The target is a universal stress protein from Cyanophyceae.

Target sequence: MSVYQKILVAIDQSPRSEEVFKQATELAKLQGAKLMLLHCLTLPRSNQDFGDRYNANLDKFMQQAQAQVNDSMEATRKWMNGFVHDAENLGVEVDWDWRIGEAGHQLCAVAKDWGADLIVLGRRGHQGLKEVVLGSVSNYVLHRAPCSVMVIQGQPAA

Starting binder: MSEEEIIEKLRRAVIVLILVLRYLIEINPDDSEEAKIIKELKKIAEEILDEIDKYKLKRMKEKSN

Predicted complex (target, then binder):
């Protein structure tokens, strides 16, 4: 029985992403669905990085920015390839991509443009009492998604 | 160089351009003529990145279907 054919999965560097990936991949395997793994990167904050800018010229800033972008992209590619290989080993058809910007917006945009029929994501705000409140990404996606949404609940902290 | 490699190279270049333009905005007064121009250039760069992202996704759909 196939209910989902195109499953979009939000992957971030939180500890919950492994469980999100695992459940989405098992669902895709059961459904014969295709996975798309999406990771959203944030650009460095200018005032934190600009602490050094008053002691450096534009050329140094440009070299620093180029190095930082290249390093982030290479690290992301290597990390995401780990998830891709795991899904492929389970016999699941998988692609991955990355975006710059707010994750909720990017997830909804990719879901629309790729034609996802399910978005799978985890909860954010995993600390203390605020863990019962939906994170900003999941809240945004639940209100704006063009398709069904599955929120993976982690095990509560002991 | 494959199409995929070219696309990723373009994405990286446009992201660096956006970072440089953001830096240039920060060092100029908010109401200066230079800041207004740089903000428009940054908007254009962001639109280009969006178009590259959409094109890559379209190509991924074509390969999967």
């Amino acid at each position: 029985m196939s209910v989902y054919q195109k499953i979009l999965v939000a992957i971030d560097q939180s500890p919950r992403s492994e469980e999100v990936f695992k459940q989405a991949t098992e669902l895709a395997k059961l459904q014969g669905a295709k996975l798309m793994l999406l990771h959203c990167l944030t650009l460095p904050r200018s005032n934190q990085d600009f602490g050094d800018r008053y002691n450096a010229n534009l050329d140094k800033f440009m070299q620093q920015a180029q190095a930082q972008v290249n390093d982030s992209m290479e690290a992301t590619r290597k990390w995401m390839n780990g998830f891709v290989h795991d899904a492929e080993n389970l016999g699941v058809e998988v692609d991955w991509d990355w975006r710059i910007g707010e994750a909720g917006h990017q997830l909804c945009a990719v879901a629309k443009d790729w034609g996802a029929d399910l978005i799978v994501l985890g909860r954010r705000g995993h600390q203390g009492l605020k863990e019962v409140v939906l994170g900003s990404v999941s809240n945004y996606v639940l209100h704006r998604a063009p398709c069904s949404v599955m929120v993976i609940q982690g095990q509560p902290a002991a | 160089m494959s199409e995929e490699e070219i696309i990723e190279k373009l994405r990286r270049a446009v992201i660096v351009l956006i970072l440089v333009l953001r830096y240039l905005i920060e060092i100029n007064p908010d109401d200066s003529e230079e800041a207004k121009i740089i903000k428009e250039l940054k908007k254009i760069a962001e639109e280009i990145l969006d178009e590259i992202d959409k094109y890559k996704l379209k190509r991924m759909k074509e390969k999967s279907n």

Every structure and outcome here is computed rather than measured, with each effect drawn from a comparison of predicted interfaces.

Taken alone, the M60K mutant is predicted to bind less tightly than the incumbent, the starting design. Met60, on the binder's second helix, packs against target Met36 and Asp95. Lysine forms a salt bridge with Asp95 and a hydrogen bond to the target's Trp96 backbone, but leaves Met36. The new polar contacts apparently do not repay the lost hydrophobic packing.

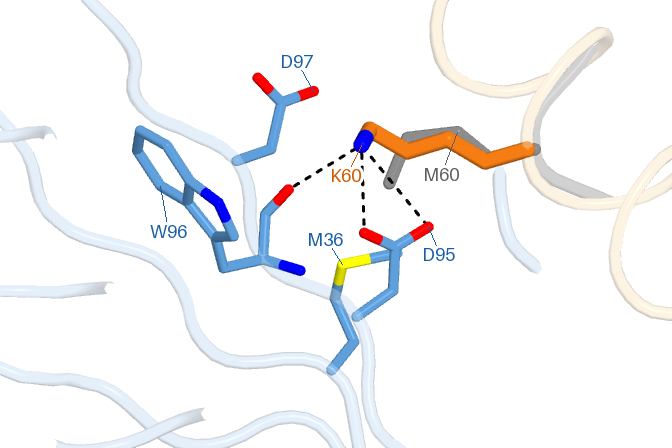
M60K beside target Met36, Asp95, Trp96 and Asp97, with the old side chain gray, the new one orange and target residues blue. These views use one predicted model apiece and draw its polar contacts as dashes; only those that persist from model to model count as bonds in the text.

With L24K+L57W+K61E installed, the binder is predicted to be far inferior. No reliable bound arrangement emerges. In the incumbent, Leu24 only grazes target Leu58, Leu57 rests on target Val110, Asp113 and Trp114, and Lys61 contacts Asp113 and Trp114. Tryptophan may be too bulky and glutamate may repel Asp113, but the effects cannot be separated.

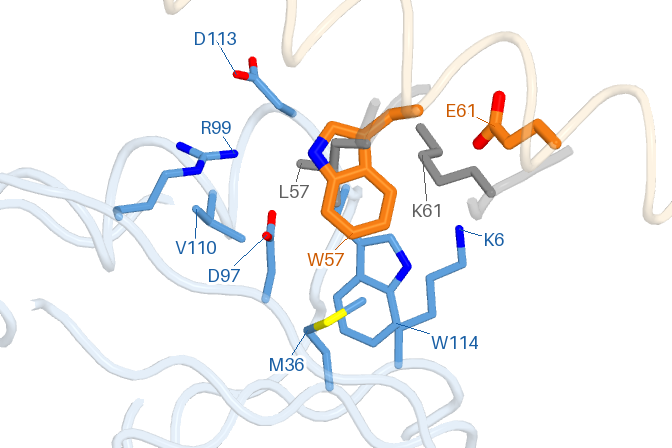
L57W and K61E near target Met36, Val110, Asp113 and Trp114.

Given L19G+L57S+S64N, the model expects greatly diminished binding. It cannot place this mutant with confidence. Binder Leu19 normally packs against target Leu43, Pro44 and Ala65, and binder Ser64 contacts target Lys34. Stripping both leucines removes hydrophobic surface from both helices, a plausible cause, and glycine also tends to destabilize a helix.

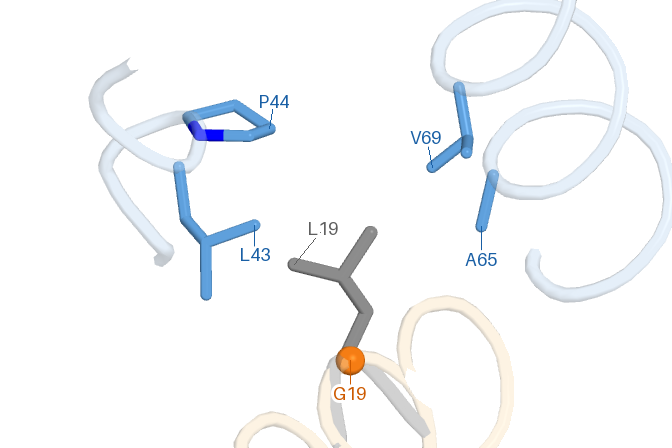
L19G near target Leu43, Pro44, Ala65 and Val69, with the mutant laid onto the earlier design's pose.

With K61W applied, predicted binding is reduced. Binder Lys61 packs on target Trp114 and hydrogen-bonds to the backbone of target Asp113. Tryptophan keeps the packing, reaches target Lys6 and bonds to the Trp114 backbone instead. However, binder Leu57 loses its contacts with Asp113 and Trp114, suggesting that the large ring unseats its neighbor.

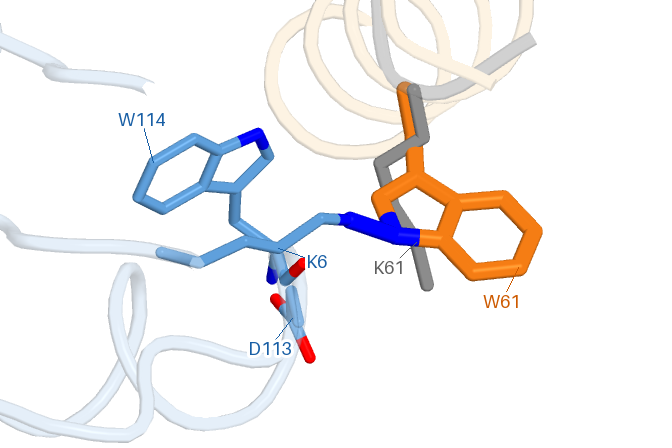
K61W beside target Lys6, Asp113 and Trp114.

On its own, Y23W is predicted to bind about as tightly as the incumbent. Tyr23, on the binder's first helix, lies against target Phe50, Arg53, Leu58 and Phe61. Tryptophan retains Leu58 and Phe61 and trades the others for Ala56. Either aromatic ring seems able to cover this hydrophobic patch, and tyrosine stays for now.

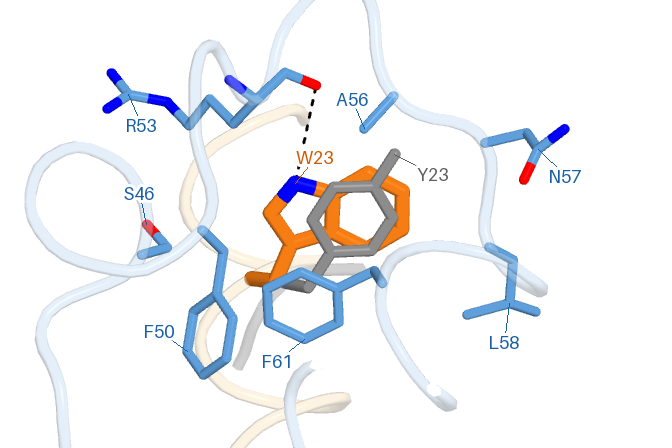
Y23W among target Phe50, Arg53, Ala56, Leu58 and Phe61.

With R11H installed, the binder is expected to be inferior. Binder Arg11 forms a salt bridge with target Asp97, hydrogen-bonds to the backbone of target Trp98 and packs on that residue. Histidine keeps only the packing. Being shorter and mostly neutral, it probably cannot reproduce arginine's polar hold on this strand.

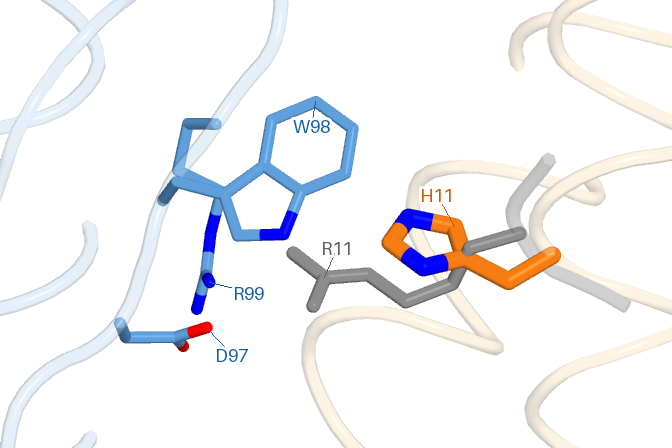
R11H beside target Asp97, Trp98 and Arg99.

Given V20T+R22Q+K56R, the model expects essentially unaltered binding. In the binder, Thr20 keeps valine's contact with target Met62 but loses Phe61, Gln22 gives up a hydrogen bond to the target's Pro44 backbone, and Arg56 preserves lysine's salt bridge with target Asp97. Binder Arg11 loses its own bridge to Asp97, hinting that its backbone hydrogen bond matters more. These substitutions are not kept.

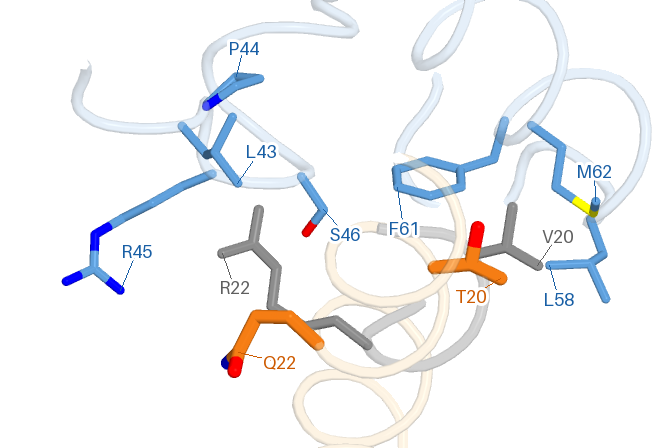
V20T and R22Q near target Pro44, Leu58, Phe61 and Met62.

With L24V applied, predicted binding is maintained. Leucine and valine at binder position 24 both make only glancing contact with target Leu58, so shortening the side chain presumably has little to disturb. The incumbent stands.

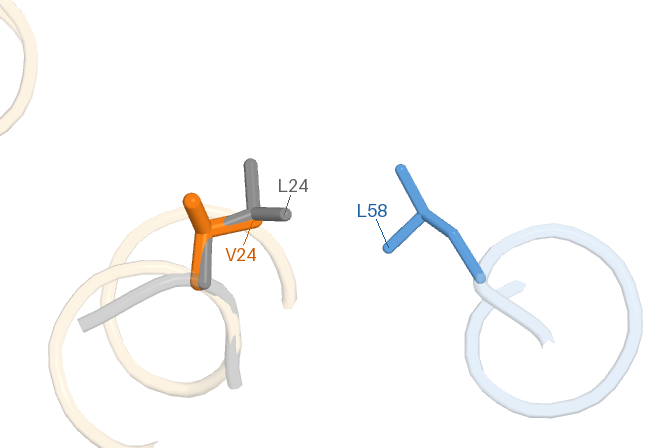
L24V beside target Leu58.

Taken alone, the R22Q mutant is predicted to match the incumbent. Binder Arg22 hydrogen-bonds to the backbone of Pro44 in a target loop, whereas glutamine finds no lasting partner. That bond appears dispensable, perhaps because water can replace it, but arginine is retained.

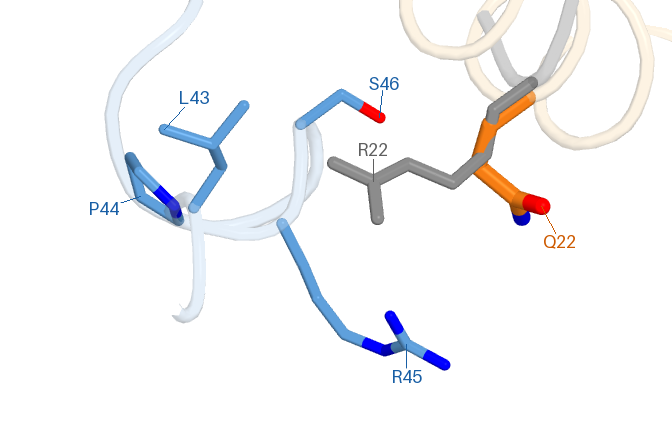
R22Q beside target Leu43, Pro44, Arg45 and Ser46.

With V16G+L19N+E26Q installed, the binder is expected to be much weaker. No dependable complex is found. In the incumbent, Val16 packs on target Gln66 and Val69, Leu19 sits a turn away against target Leu43, Pro44 and Ala65, and Glu26 merely brushes target Ser46. Losing the first helix's hydrophobic face is the likely cause, though no substitution is isolated.

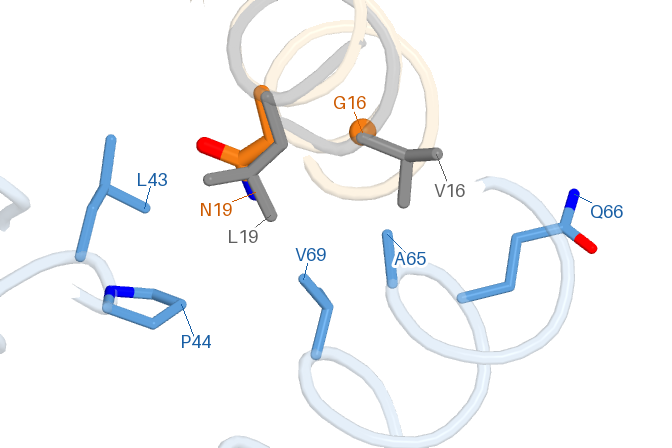
L19N and V16G near target Leu43, Pro44, Ala65, Gln66 and Val69, with the mutant laid onto the earlier design's pose.

Given Y23D+E26N+L57G, the model expects sharply diminished binding. The mutant's placement is uncertain. Aspartate puts a charge where the binder's ring covered target Leu58 and Phe61, while glycine removes the side chain facing target Trp114. Either seems more disruptive than changing the binder's peripheral Glu26.

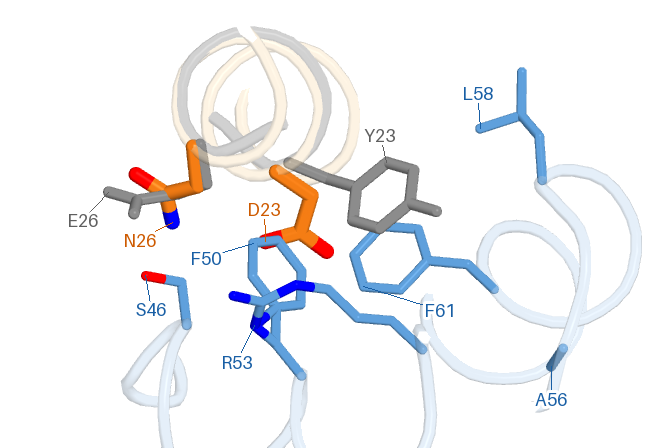
Y23D and E26N near target Ser46, Phe50, Leu58 and Phe61, with the mutant laid onto the earlier design's pose.

With I15M+V16L+N65D applied, predicted binding is greatly reduced. Again there is no trustworthy docked structure. The incumbent's Ile15 fits against target Val69, Trp98 and Ile100, with its Val16 alongside, while its terminal Asn65 has no stable partner. Both helix substitutions remain hydrophobic, so shape may matter here, although the added charge cannot be excluded.

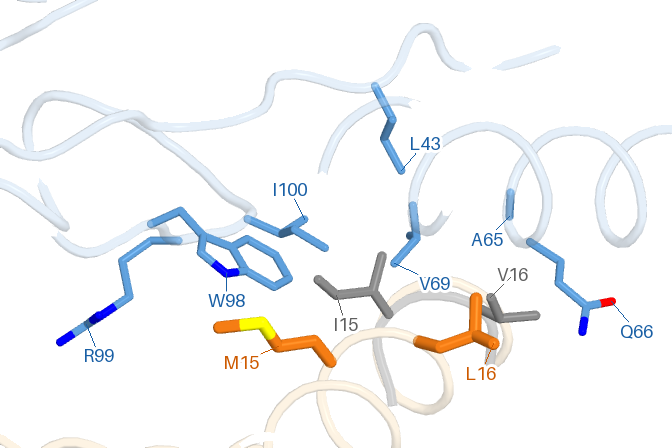
I15M and V16L near target Gln66, Val69, Trp98 and Ile100.

By itself, R12E is predicted to bind about as tightly as the incumbent. Binder Arg12 packs on target Val69 and Met73 and pairs with target Glu74, but also lies near the like-charged Arg77. Glutamate keeps only the Met73 contact. Tolerance of a charge reversal suggests that the salt bridge brings little net benefit.

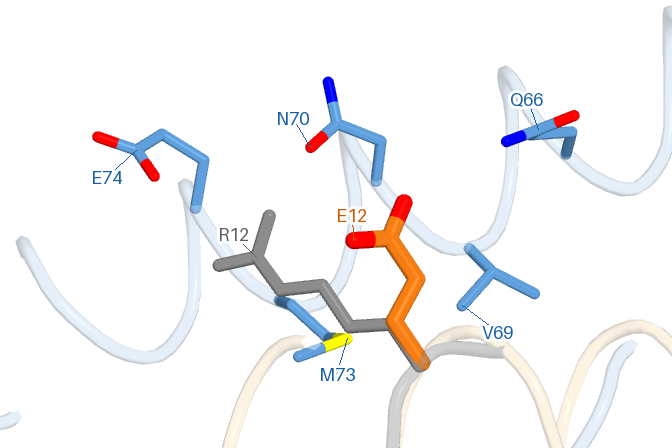
R12E near target Val69, Met73 and Glu74.

With R12F installed, the binder is expected to be equivalent. Phenylalanine gives up the salt bridge and spreads along the target helix over Gln66, Val69, Asn70 and Met73. The broader packing brings no evident gain, as might be expected at a partly exposed site.

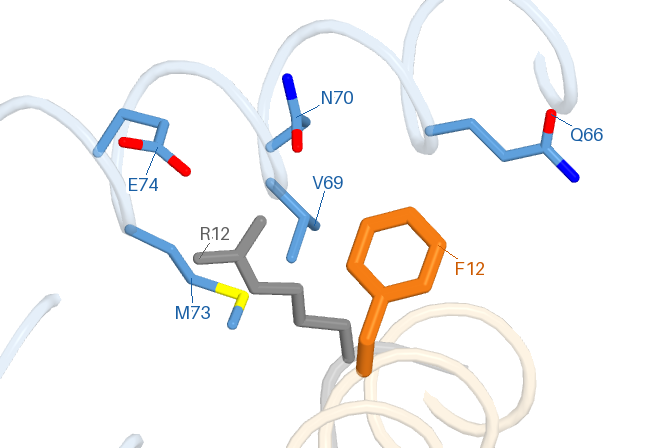
R12F against target Gln66, Val69, Asn70 and Met73.

Given R12H, the model expects binding to be much the same. Histidine covers the same target residues as phenylalanine and adds a hydrogen bond to the Gln66 backbone. Binder position 12 appears permissive, and the incumbent keeps its arginine.

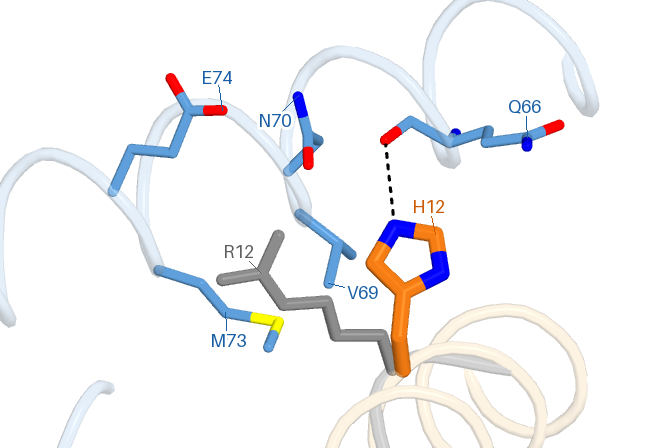
R12H against target Gln66, Val69, Asn70 and Met73.

With D53E+K56H+L57K applied, predicted binding is severely reduced. The model settles on no convincing complex. The incumbent's Asp53 and Lys56 form salt bridges with target Arg99 and Asp97, respectively. Histidine would probably weaken the latter, and lysine at binder position 57 brings charge against target Val110 and Trp114, but their shares are unknown.

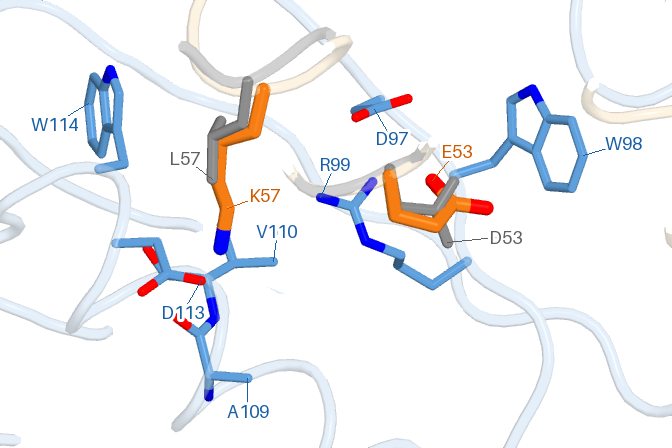
L57K and D53E near target Asp97, Arg99, Val110, Asp113 and Trp114, with the mutant laid onto the earlier design's pose.

The R12W+E26H+K56R mutant is predicted to bind less tightly than the incumbent. Binder Trp12 packs on target Val69, Asn70 and Met73, His26 gains target Phe50, and Arg56 still pairs with target Asp97 while sitting near target Arg99. Meanwhile binder Val16 loses Val69 and binder Arg11 loses its salt bridge. That bridge was lost earlier without evident cost, so crowding of Val16 by tryptophan is a more plausible, though unproven, explanation.

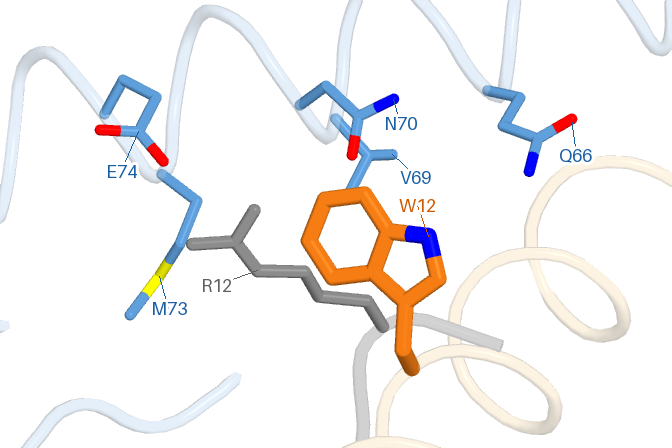
R12W near target Gln66, Val69, Asn70 and Met73.

With R12I+Y23W+L57I installed, the binder is predicted to be superior. Binder Ile12 touches only target Met73, and Trp23 covers target Ala56, Leu58 and Phe61. Binder Ile57 keeps target Asp113 and Trp114 but leaves Val110, while binder Lys61 loses its backbone hydrogen bond. These contacts do not explain the gain. Y23W alone was neutral, and neither isoleucine is tested separately, so the credit belongs to the combination. All three are carried forward in the new incumbent.

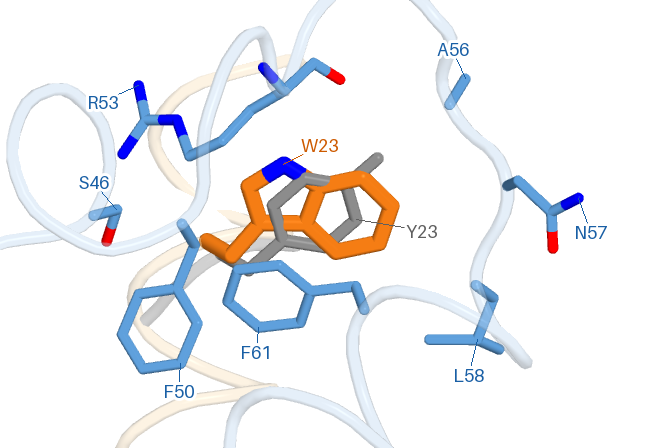
Y23W among target Phe50, Arg53, Ala56, Leu58 and Phe61.

Given D53S on this new incumbent, the model expects improved binding. Serine gives up aspartate's salt bridge with target Arg99 but keeps the packing and the hydrogen bond made through the binder's backbone. A small neutral side chain may be cheaper to shield from water, though the contacts alone do not show why it helps. This substitution is kept.

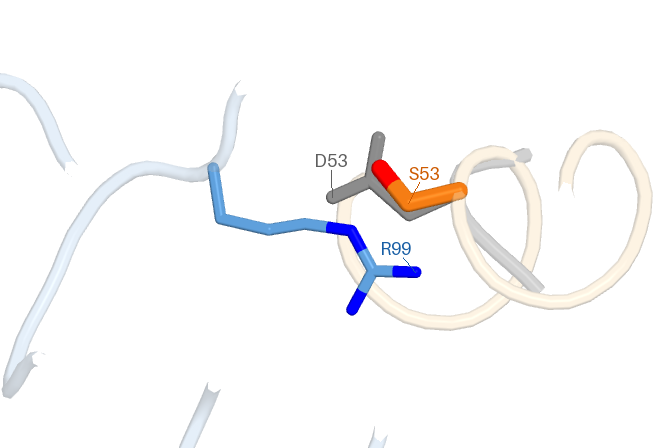
D53S beside target Arg99.

The best design overall is R12I+Y23W+D53S+L57I, with a confidently modelled interface and predicted binding far better than the starting design's.

Final binder: MSEEEIIEKLRIAVIVLILVLRWLIEINPDDSEEAKIIKELKKIAEEILDEISKYKIKRMKEKSN

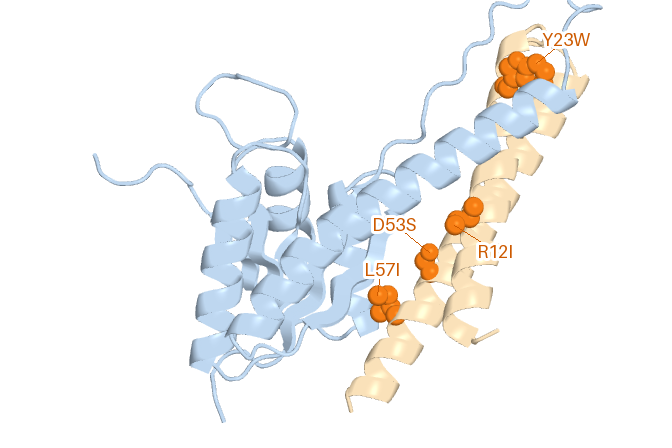
The final complex, with the target pale blue, the binder pale orange and the side chains that differ from the start as orange spheres.

For this target, the predictions favor a first helix with a continuous hydrophobic face: Ile15 against target Val69, Trp98 and Ile100, Val16 against Gln66 and Val69, Leu19 against Leu43 and Pro44, and an aromatic ring at binder position 23 over Leu58 and Phe61. They also favor binder Arg11 reaching the target's Trp98 backbone. Binder positions 12, 22 and 24 look tolerant, although tryptophan at 12 is suspect.

On the second helix, the predictions favor serine over aspartate at 53 beside target Arg99, a positive side chain at 56 for Asp97, a branched hydrophobic one at 57 against Trp114, methionine at 60 on Met36, and lysine over tryptophan at 61. They disfavor trading hydrophobic contacts for glycine or polar groups and adding bulk that displaces neighbors, though much of that evidence comes from combined substitutions. An extra salt bridge or hydrogen bond does not by itself improve predicted binding.